# Side-chain replacements in a nanobody designed against a MerR-family regulator

The target was a MerR-family transcriptional regulator from Hirschia.

Target sequence: MRSYSIGELAKEFEVTPRALRFYEDKDLLHPTRNGMHRVYSYKDRGRLQLILQGKNIGFSLAEIRELLDVYNLEGPRVQMERMLERYQDQVKKLEKQRRDIDGALVQIKEHMKAINDHLAKPSKEVLLQERDRIFKNAEAAE

Starting nanobody, numbered sequentially along the chain: QVQLVESGGGLVQAEGSLRLSCLVSGDIGMFYILGWYRQAPGKQREFVARINFFGNIKYADSVRGRFTISKDNSKKTLYLQMGSLQPEDTAVYYCRLDGEDEYWGQGTQVTVSS

Folding the sequences together gives this model.
Amino acid sequence: MRSYSIGELAKEFEVTPRALRFYEDKDLLHPTRNGMHRVYSYKDRGRLQLILQGKNIGFSLAEIRELLDVYNLEGPRVQMERMLERYQDQVKKLEKQRRDIDGALVQIKEHMKAINDHLAKPSKEVLLQERDRIFKNAEAAE
Amino acid sequence: QVQLVESGGGLVQAEGSLRLSCLVSGDIGMFYILGWYRQAPGKQREFVARINFFGNIKYADSVRGRFTISKDNSKKTLYLQMGSLQPEDTAVYYCRLDGEDEYWGQGTQVTVSS
């Protein structure tokens, strides 16, 4: 039966061993022990894949835990149907977030333009100095 | 029982393209990782690319931007589209299933002439 050390999983999924211990502490991974060493099963590797995918698309740890529970408790078809439902909900959340980000970008760009327009104006002190220089040059010419 | 059968290898000129296929038979479950590895003469077998059930993809640095891994679930086939091929890409390419058990295909030869 295929099993994995913490180092093997960490390297394969490009995560730290600390991250794997963190997921165990949060009851998301359930390795067994061989002495002092953690032993991860194929099932644990599957759970890690689901954890990382959930994080990648913006699920909270609580949402990831619920998906993992469905994976472990229901038959394969019911599991797939529940995952599809949760992914559909996440699409709606991400689409709303995208619209919010687009709106924020418009506002930021408008504020940047206003700031740039303000900074393009000379300071009152610089304007007074330039006015005085012009008047001095005009008097010298006369 | 899981079987992996590669095809699509052959002789190609430098800068050419090839598409490798790997037909996957049997029940492979949900949390598999499918991938391509290669072995040049006198060298160790090395990772090329992999794709998991969710479609997450990783490439070796040496092939990034030139090779594209994909899968077609309806045809139960894993693909490797290889572009901008160079003589150093010459190797036997192996399909790998890293599932509940580990499975390898018999390999397909890719030879890139200069």
């Amino acid at each position: 039966m295929r099993s994995y050390s913490i180092g093997e999983l960490a390297k394969e999924f490009e995560v730290t061993p600390r991250a794997l211990r963190f997921y165990e502490d949060k009851d998301l991974l359930h390795p067994t022990r061989n002495g002092m060493h953690r032993v991860y099963s194929y099932k644990d590797r599957g759970r890690l894949q689901l954890i990382l995918q959930g994080k990648n698309i913006g699920f909270s740890l609580a949402e990831i835990r619920e998906l993992l529970d469905v994976y472990n408790l229901e038959g394969p078809r019911v599991q797939m149907e529940r995952m599809l439902e949760r992914y559909q909900d996440q699409v709606k959340k991400l689409e709303k977030q995208r619209r919010d980000i687009d709106g924020a970008l418009v506002q930021i760009k408008e504020h940047m333009k206003a700031i740039n327009d303000h900074l393009a104006k000379p300071s009152k002190e610089v304007l007074l100095q330039e006015r005085d220089r012009i008047f001095k040059n005009a008097e010298a010419a006369e | 029982q899981v079987q992996l059968v590669e095809s699509g290898g052959g002789l190609v000129q430098a800068e050419g393209s090839l598409r490798l296929s790997c037909l996957v038979s049997g029940d492979i479950g949900m949390f598999y990782i499918l991938g391509w590895y290669r072995q040049a003469p006198g060298k160790q077998r090395e990772f090329v690319a992999r794709i998991n059930f969710f479609g997450n993809i990783k490439y070796a640095d040496s092939v990034r931007g030139r090779f594209t891994i994909s899968k077609d679930n309806s045809k139960k086939t894993l693909y490797l589209q290889m572009g901008s091929l160079q003589p150093e890409d010459t190797a036997v390419y192996y399909c790998r299933l890293d599932g509940e058990d580990e499975y390898w295909g018999q390999g397909t030869q890719v030879t890139v002439s200069s």

All structures and binding outcomes described here were predicted by computation rather than measured.

## 1. E100H

According to the prediction, E100H made the nanobody far worse at holding the target. Glu100, in CDR3, had rested against target Tyr42, whereas the mutant could not be placed reliably. A rigid imidazole ring may have suited this site less well than a flexible, acidic side chain. The starting design remained the incumbent.

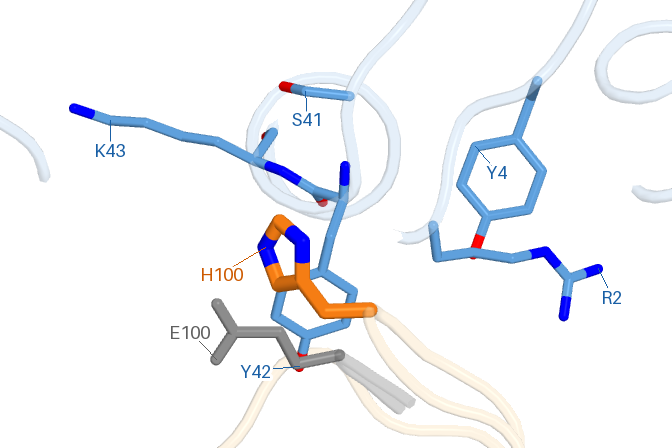
E100H laid onto the earlier pose, with the old side chain in gray, the new in orange, and target Arg2, Tyr4, Ser41, Tyr42 and Lys43 in blue. Here and below, any dashes link polar atoms that lie close in one sampled model; the text goes by what most predictions agree on, which may be fewer bonds.

## 2. E100M

The computed effect of E100M on binding was roughly neutral. The nanobody adopted a different pose, in which Met100 lay against target Arg47, Leu68 and Tyr71 instead of Tyr42. The flexible, nonpolar side chain apparently found another surface without gaining any advantage, and the replacement was not kept.

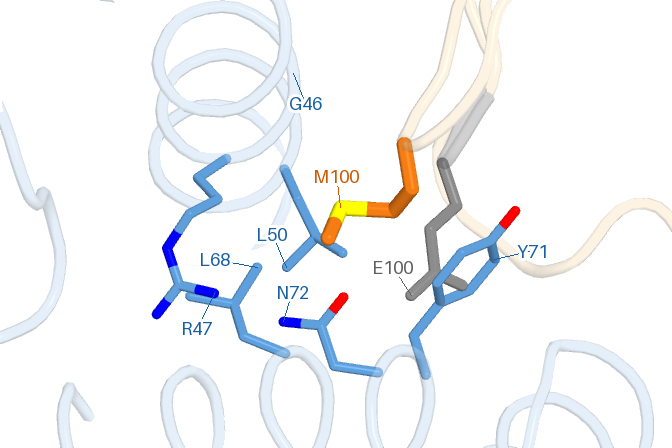
E100M, with the old binder laid onto the new pose, beside target Gly46, Arg47, Leu50, Leu68, Tyr71 and Asn72.

## 3. F53W and I57T

The mutant carrying F53W and I57T showed a large loss of predicted affinity. In CDR2, Phe53 had touched target Met80, while Ile57 had no persistent contact. No dependable complex emerged. The larger indole may have crowded the interface, or threonine may have unsettled the loop, but the two effects could not be separated.

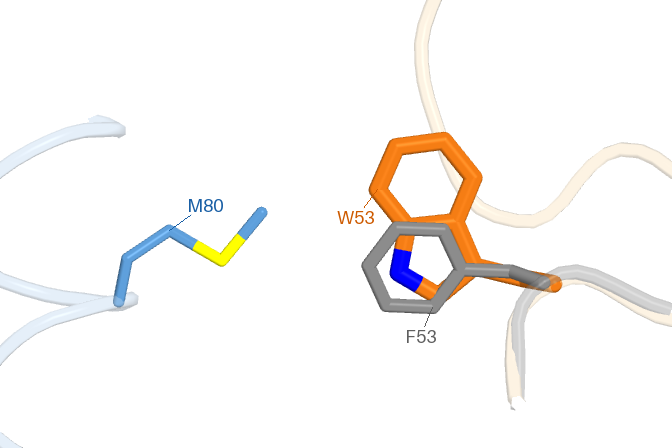
F53W laid onto the earlier pose, with target Met80.

## 4. N52S

N52S was predicted to leave the nanobody much less able to hold the target. Asn52 of CDR2 had formed a hydrogen bond with target Gln49, and the mutant's binding mode was uncertain. Serine is also polar but is shorter, so its hydroxyl probably could not reproduce the reach and geometry of the amide.

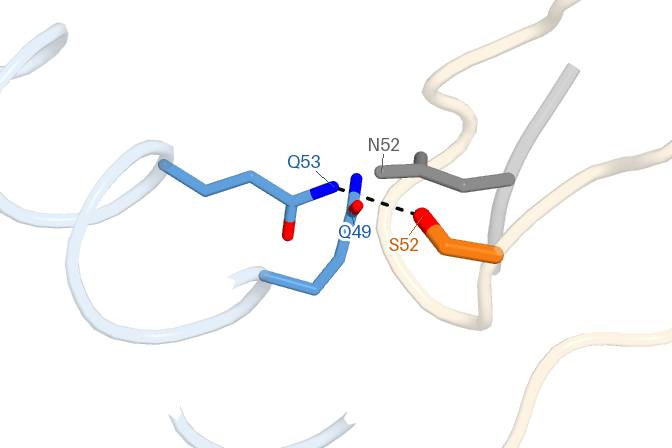
N52S, with target Gln49 and Gln53.

## 5. I28G

The modelled effect of I28G on binding was strongly negative. Ile28 of CDR1 had made no lasting contact with the target, so direct contacts did not explain why the mutant lacked a credible pose. Glycine may have loosened the loop that presented nanobody Met30 and Phe31 to the target.

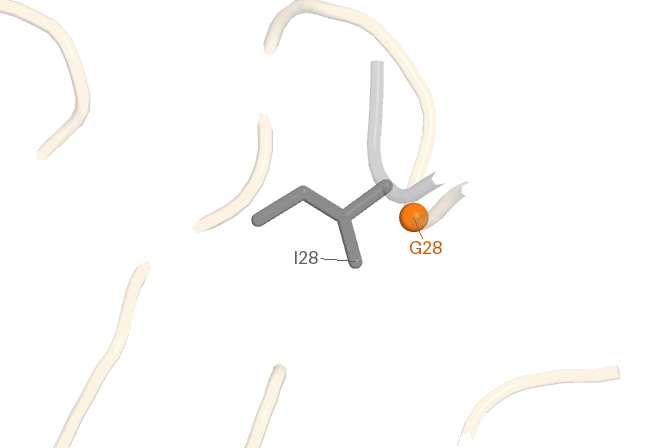
I28G laid onto the earlier pose, with no target residue close enough to be drawn.

## 6. N56L

The N56L mutant roughly matched the incumbent in predicted affinity. Asn56 of CDR2 had hydrogen-bonded to target Gln53, and leucine packed against that residue instead. The contact between nanobody Phe53 and target Met80 also disappeared. Either the lost interactions mattered little or the new packing offset them, and the incumbent was retained.

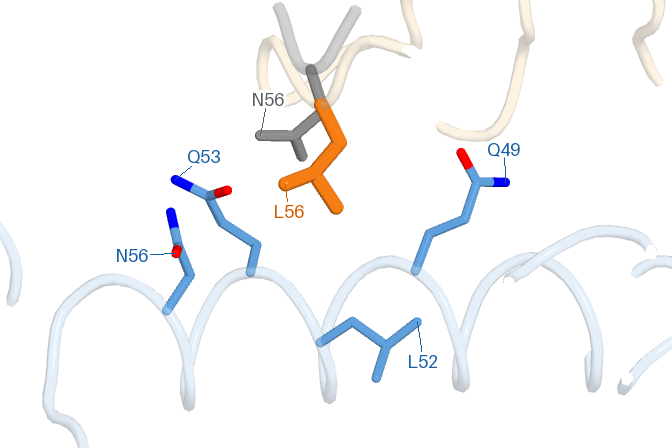
Nanobody N56L, with Gln49, Leu52, Gln53 and Asn56 of the target.

## 7. F31M and I33T

According to the prediction, F31M with I33T made the nanobody worse at holding the target. In CDR1, Phe31 had lain against target Gly46 and Tyr71 and made backbone hydrogen bonds to Tyr42 and Gln49, while Ile33 had packed against target Phe13 and Arg45. The mutant had no trustworthy placement. Losing the flat ring, making position 33 smaller and more polar, or both could have weakened the packing.

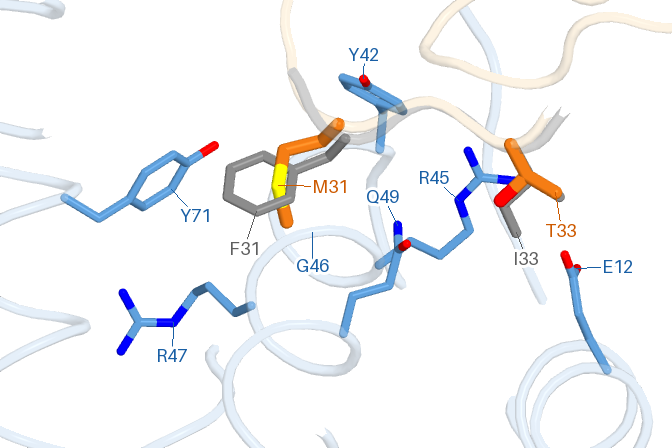
F31M and I33T laid onto the earlier pose, with target residues including Tyr42, Arg45, Gly46, Gln49 and Tyr71.

## 8. Y32R and F53G

The combined effect of Y32R and F53G on predicted binding was strongly negative. Nanobody Tyr32 had only grazed target Tyr42 and Gln49, and Phe53 had met target Met80. The mutant's orientation was unresolved. Arginine may have been repelled by nearby target Arg45, and glycine may have made CDR2 too mobile, although neither was tested alone.

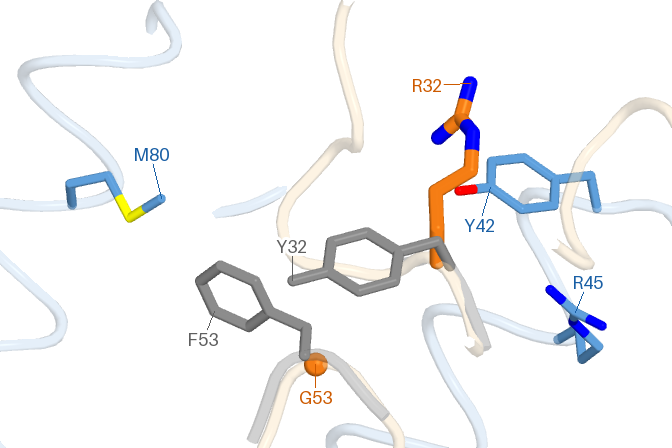
Y32R and F53G laid onto the earlier pose, with target Tyr42, Arg45 and Met80.

## 9. R50K and F53V

Pairing R50K with F53V gave a large loss of predicted affinity. Arg50 of CDR2 had hydrogen-bonded to the backbone of target Glu12, and Phe53 had reached target Met80. Lysine keeps the charge but lacks arginine's arrangement of donors, while valine is short and branched. Without a reliable mutant complex, either remained a plausible cause.

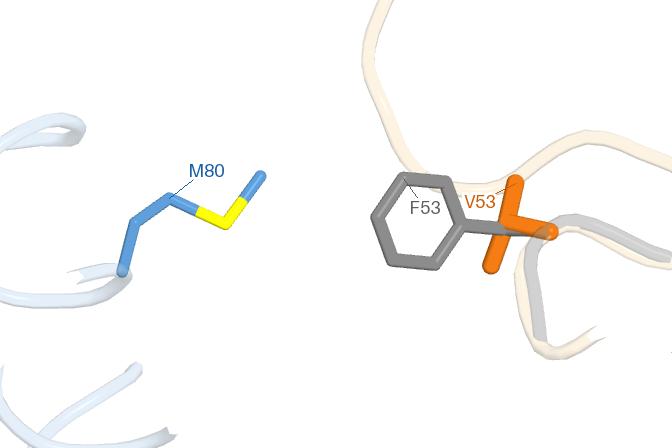
F53V laid onto the earlier pose, with target Met80.

## 10. D98S

In the prediction, D98S greatly weakened the nanobody's hold on the target. Asp98 of CDR3 had formed salt bridges with target Arg2 and Arg45, plus a backbone hydrogen bond to Arg45. The mutant yielded no convincing pose. Neutral serine cannot form those bridges, which probably outweighed any repulsion between Asp98 and nearby target Glu12.

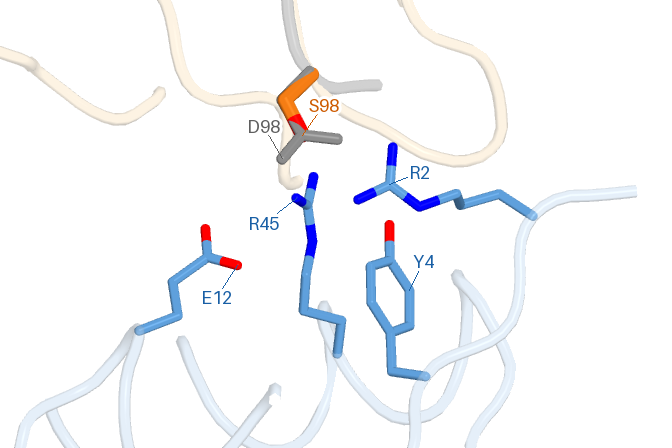
D98S laid onto the earlier pose, with target Arg2, Tyr4, Glu12 and Arg45.

## 11. N56D

The expected effect of N56D on binding was about neutral. The hydrogen bond from nanobody Asn56 to target Gln53 gave way to a marginal contact. Together with N56L, this suggested that the bond contributed little, since both nonpolar and acidic side chains were tolerated. The replacement was not carried forward.

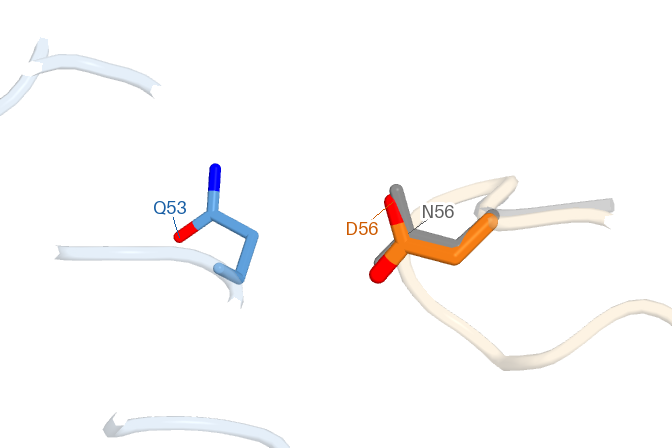
N56D, with target Gln53.

## 12. E100S

The E100S mutant lost predicted affinity. Nanobody Glu100 had leaned on target Tyr42, and no well-defined complex was obtained with serine, which was probably too short to do the same. Histidine had fared worse still, so size alone was unlikely to explain the preference here.

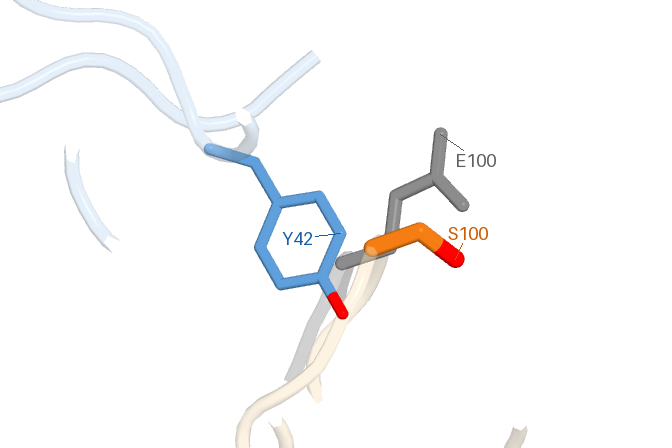
E100S, with target Tyr42.

## 13. D98G and E100Y

D98G and E100Y together were predicted to make the nanobody far worse at holding the target. They removed the CDR3 carboxylate that bridged target Arg2 and Arg45 and put a bulky ring where glutamate had met target Tyr42. The resulting pose was uncertain. Given D98S, the lost salt bridges could have sufficed, though tyrosine may have contributed. The starting design was still the incumbent.

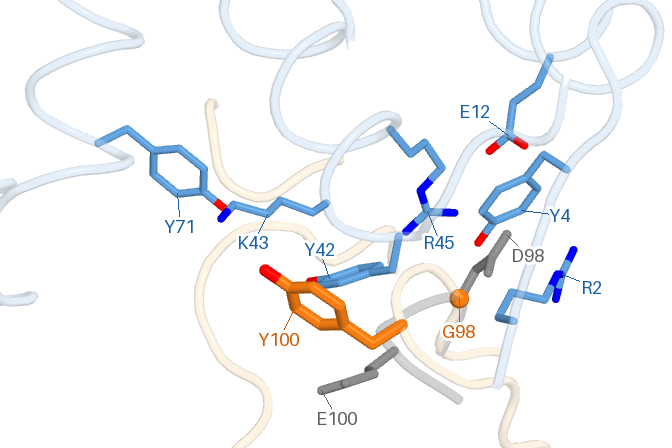
D98G and E100Y laid onto the earlier pose, with target residues including Arg2, Glu12, Tyr42 and Arg45.

## 14. F31Y

The computed effect of F31Y on binding was positive. Tyr31 preserved the packing against target Gly46 and Tyr71 and the backbone hydrogen bonds to Tyr42 and Gln49, and it added a hydrogen bond to target Gln79. The gain probably came from the hydroxyl finding a polar partner while the ring stayed seated. Nanobody Phe53 again lost contact with target Met80, suggesting that this interaction was dispensable. The mutant became the incumbent.

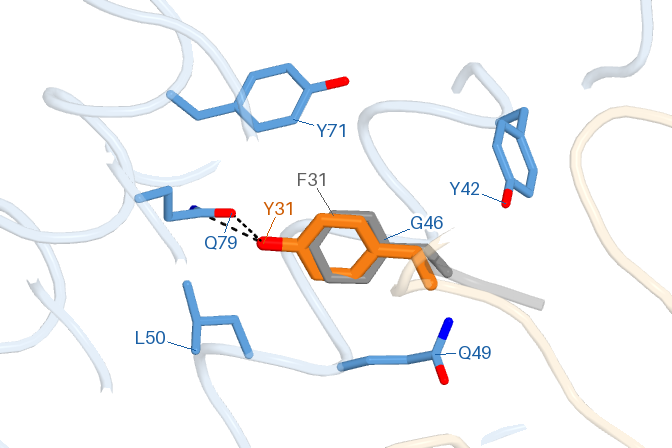
F31Y, with target Tyr42, Gly46, Gln49, Leu50, Tyr71 and Gln79.

## 15. Y31L and F54Y

Introducing Y31L and F54Y into the new incumbent caused a large loss of predicted affinity. The mutant could not be positioned with confidence. Leucine lacked both the ring that had met target Gly46 and Tyr71 and the hydroxyl for Gln79. Phe54 of CDR2 had nestled among target Gln49, Leu50, Gln53 and Met83, a partly nonpolar site where burying a hydroxyl might be costly. Either replacement could have been responsible, and neither was kept.

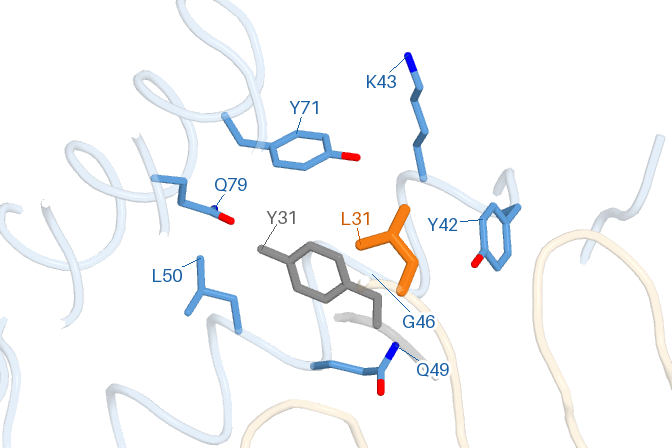
Y31L, with target Tyr42, Lys43, Gly46, Gln49, Leu50, Tyr71 and Gln79.

## 16. I33L and E102D

According to the prediction, I33L with E102D made the nanobody far better at holding the target. In the incumbent, Ile33 had contacted target Phe13, Arg45 and Gln49, and Leu33 kept the first two while exchanging Gln49 for Glu12. In CDR3, Glu102 had lacked a stable contact, whereas Asp102 brushed target Arg2.

Elsewhere, nanobody Tyr31 gained packing against target Tyr42, and Lys58 gained a hydrogen bond to the backbone of target Glu12. Nanobody Asp98 recovered its backbone hydrogen bond to target Arg45 and no longer lay close to the like charge of Glu12. Leucine's different branching or the shorter acid may have let the interface settle more snugly, but neither was isolated. Both were carried forward.

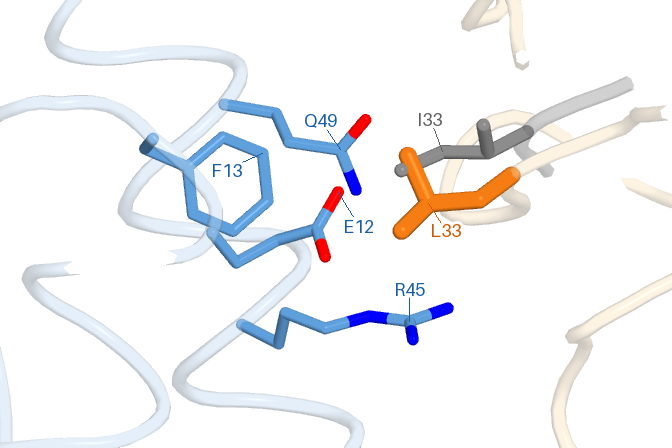
I33L, with target Glu12, Phe13, Arg45 and Gln49.

## The final design and the target's preferences

The best design combined F31Y, I33L and E102D. It was predicted to bind far better than the starting nanobody, with a confidently modelled interface.

Final sequence: QVQLVESGGGLVQAEGSLRLSCLVSGDIGMYYLLGWYRQAPGKQREFVARINFFGNIKYADSVRGRFTISKDNSKKTLYLQMGSLQPEDTAVYYCRLDGEDDYWGQGTQVTVSS

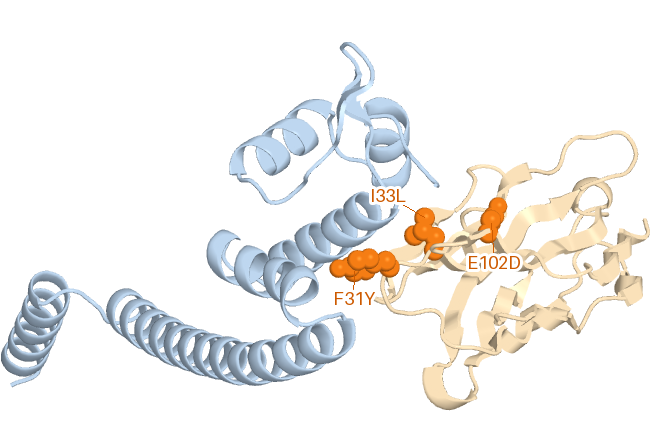
The final complex, with the target in pale blue, the nanobody in pale orange and the side chains that differ from the start as orange spheres.

The predictions favored packing against the target's helices through tyrosine at nanobody position 31, which also reached target Gln79, and through nonpolar side chains at positions 30, 33 and 54. Leu33 was favored in combination with Asp102, while Met30 was never varied. Around this core, they favored an acid at position 98 for target Arg2 and Arg45, an amide at 52 for target Gln49, and glutamate at 100 against target Tyr42. The basic nanobody residues Arg50 and Lys58 engaged the region around target Glu12, and position 56 was permissive.

The predictions disfavored serine at nanobody positions 52, 98 or 100, histidine at 100, and glycine at 28, despite that position's lack of a steady contact. Nonaromatic residues at 31 and replacements of Phe53 or Phe54 also fared poorly, although these were tested only in double mutants. Overall, the modelled target rewarded conservative replacements that preserved the central packing and the Asp98 salt bridges while adding contacts around them.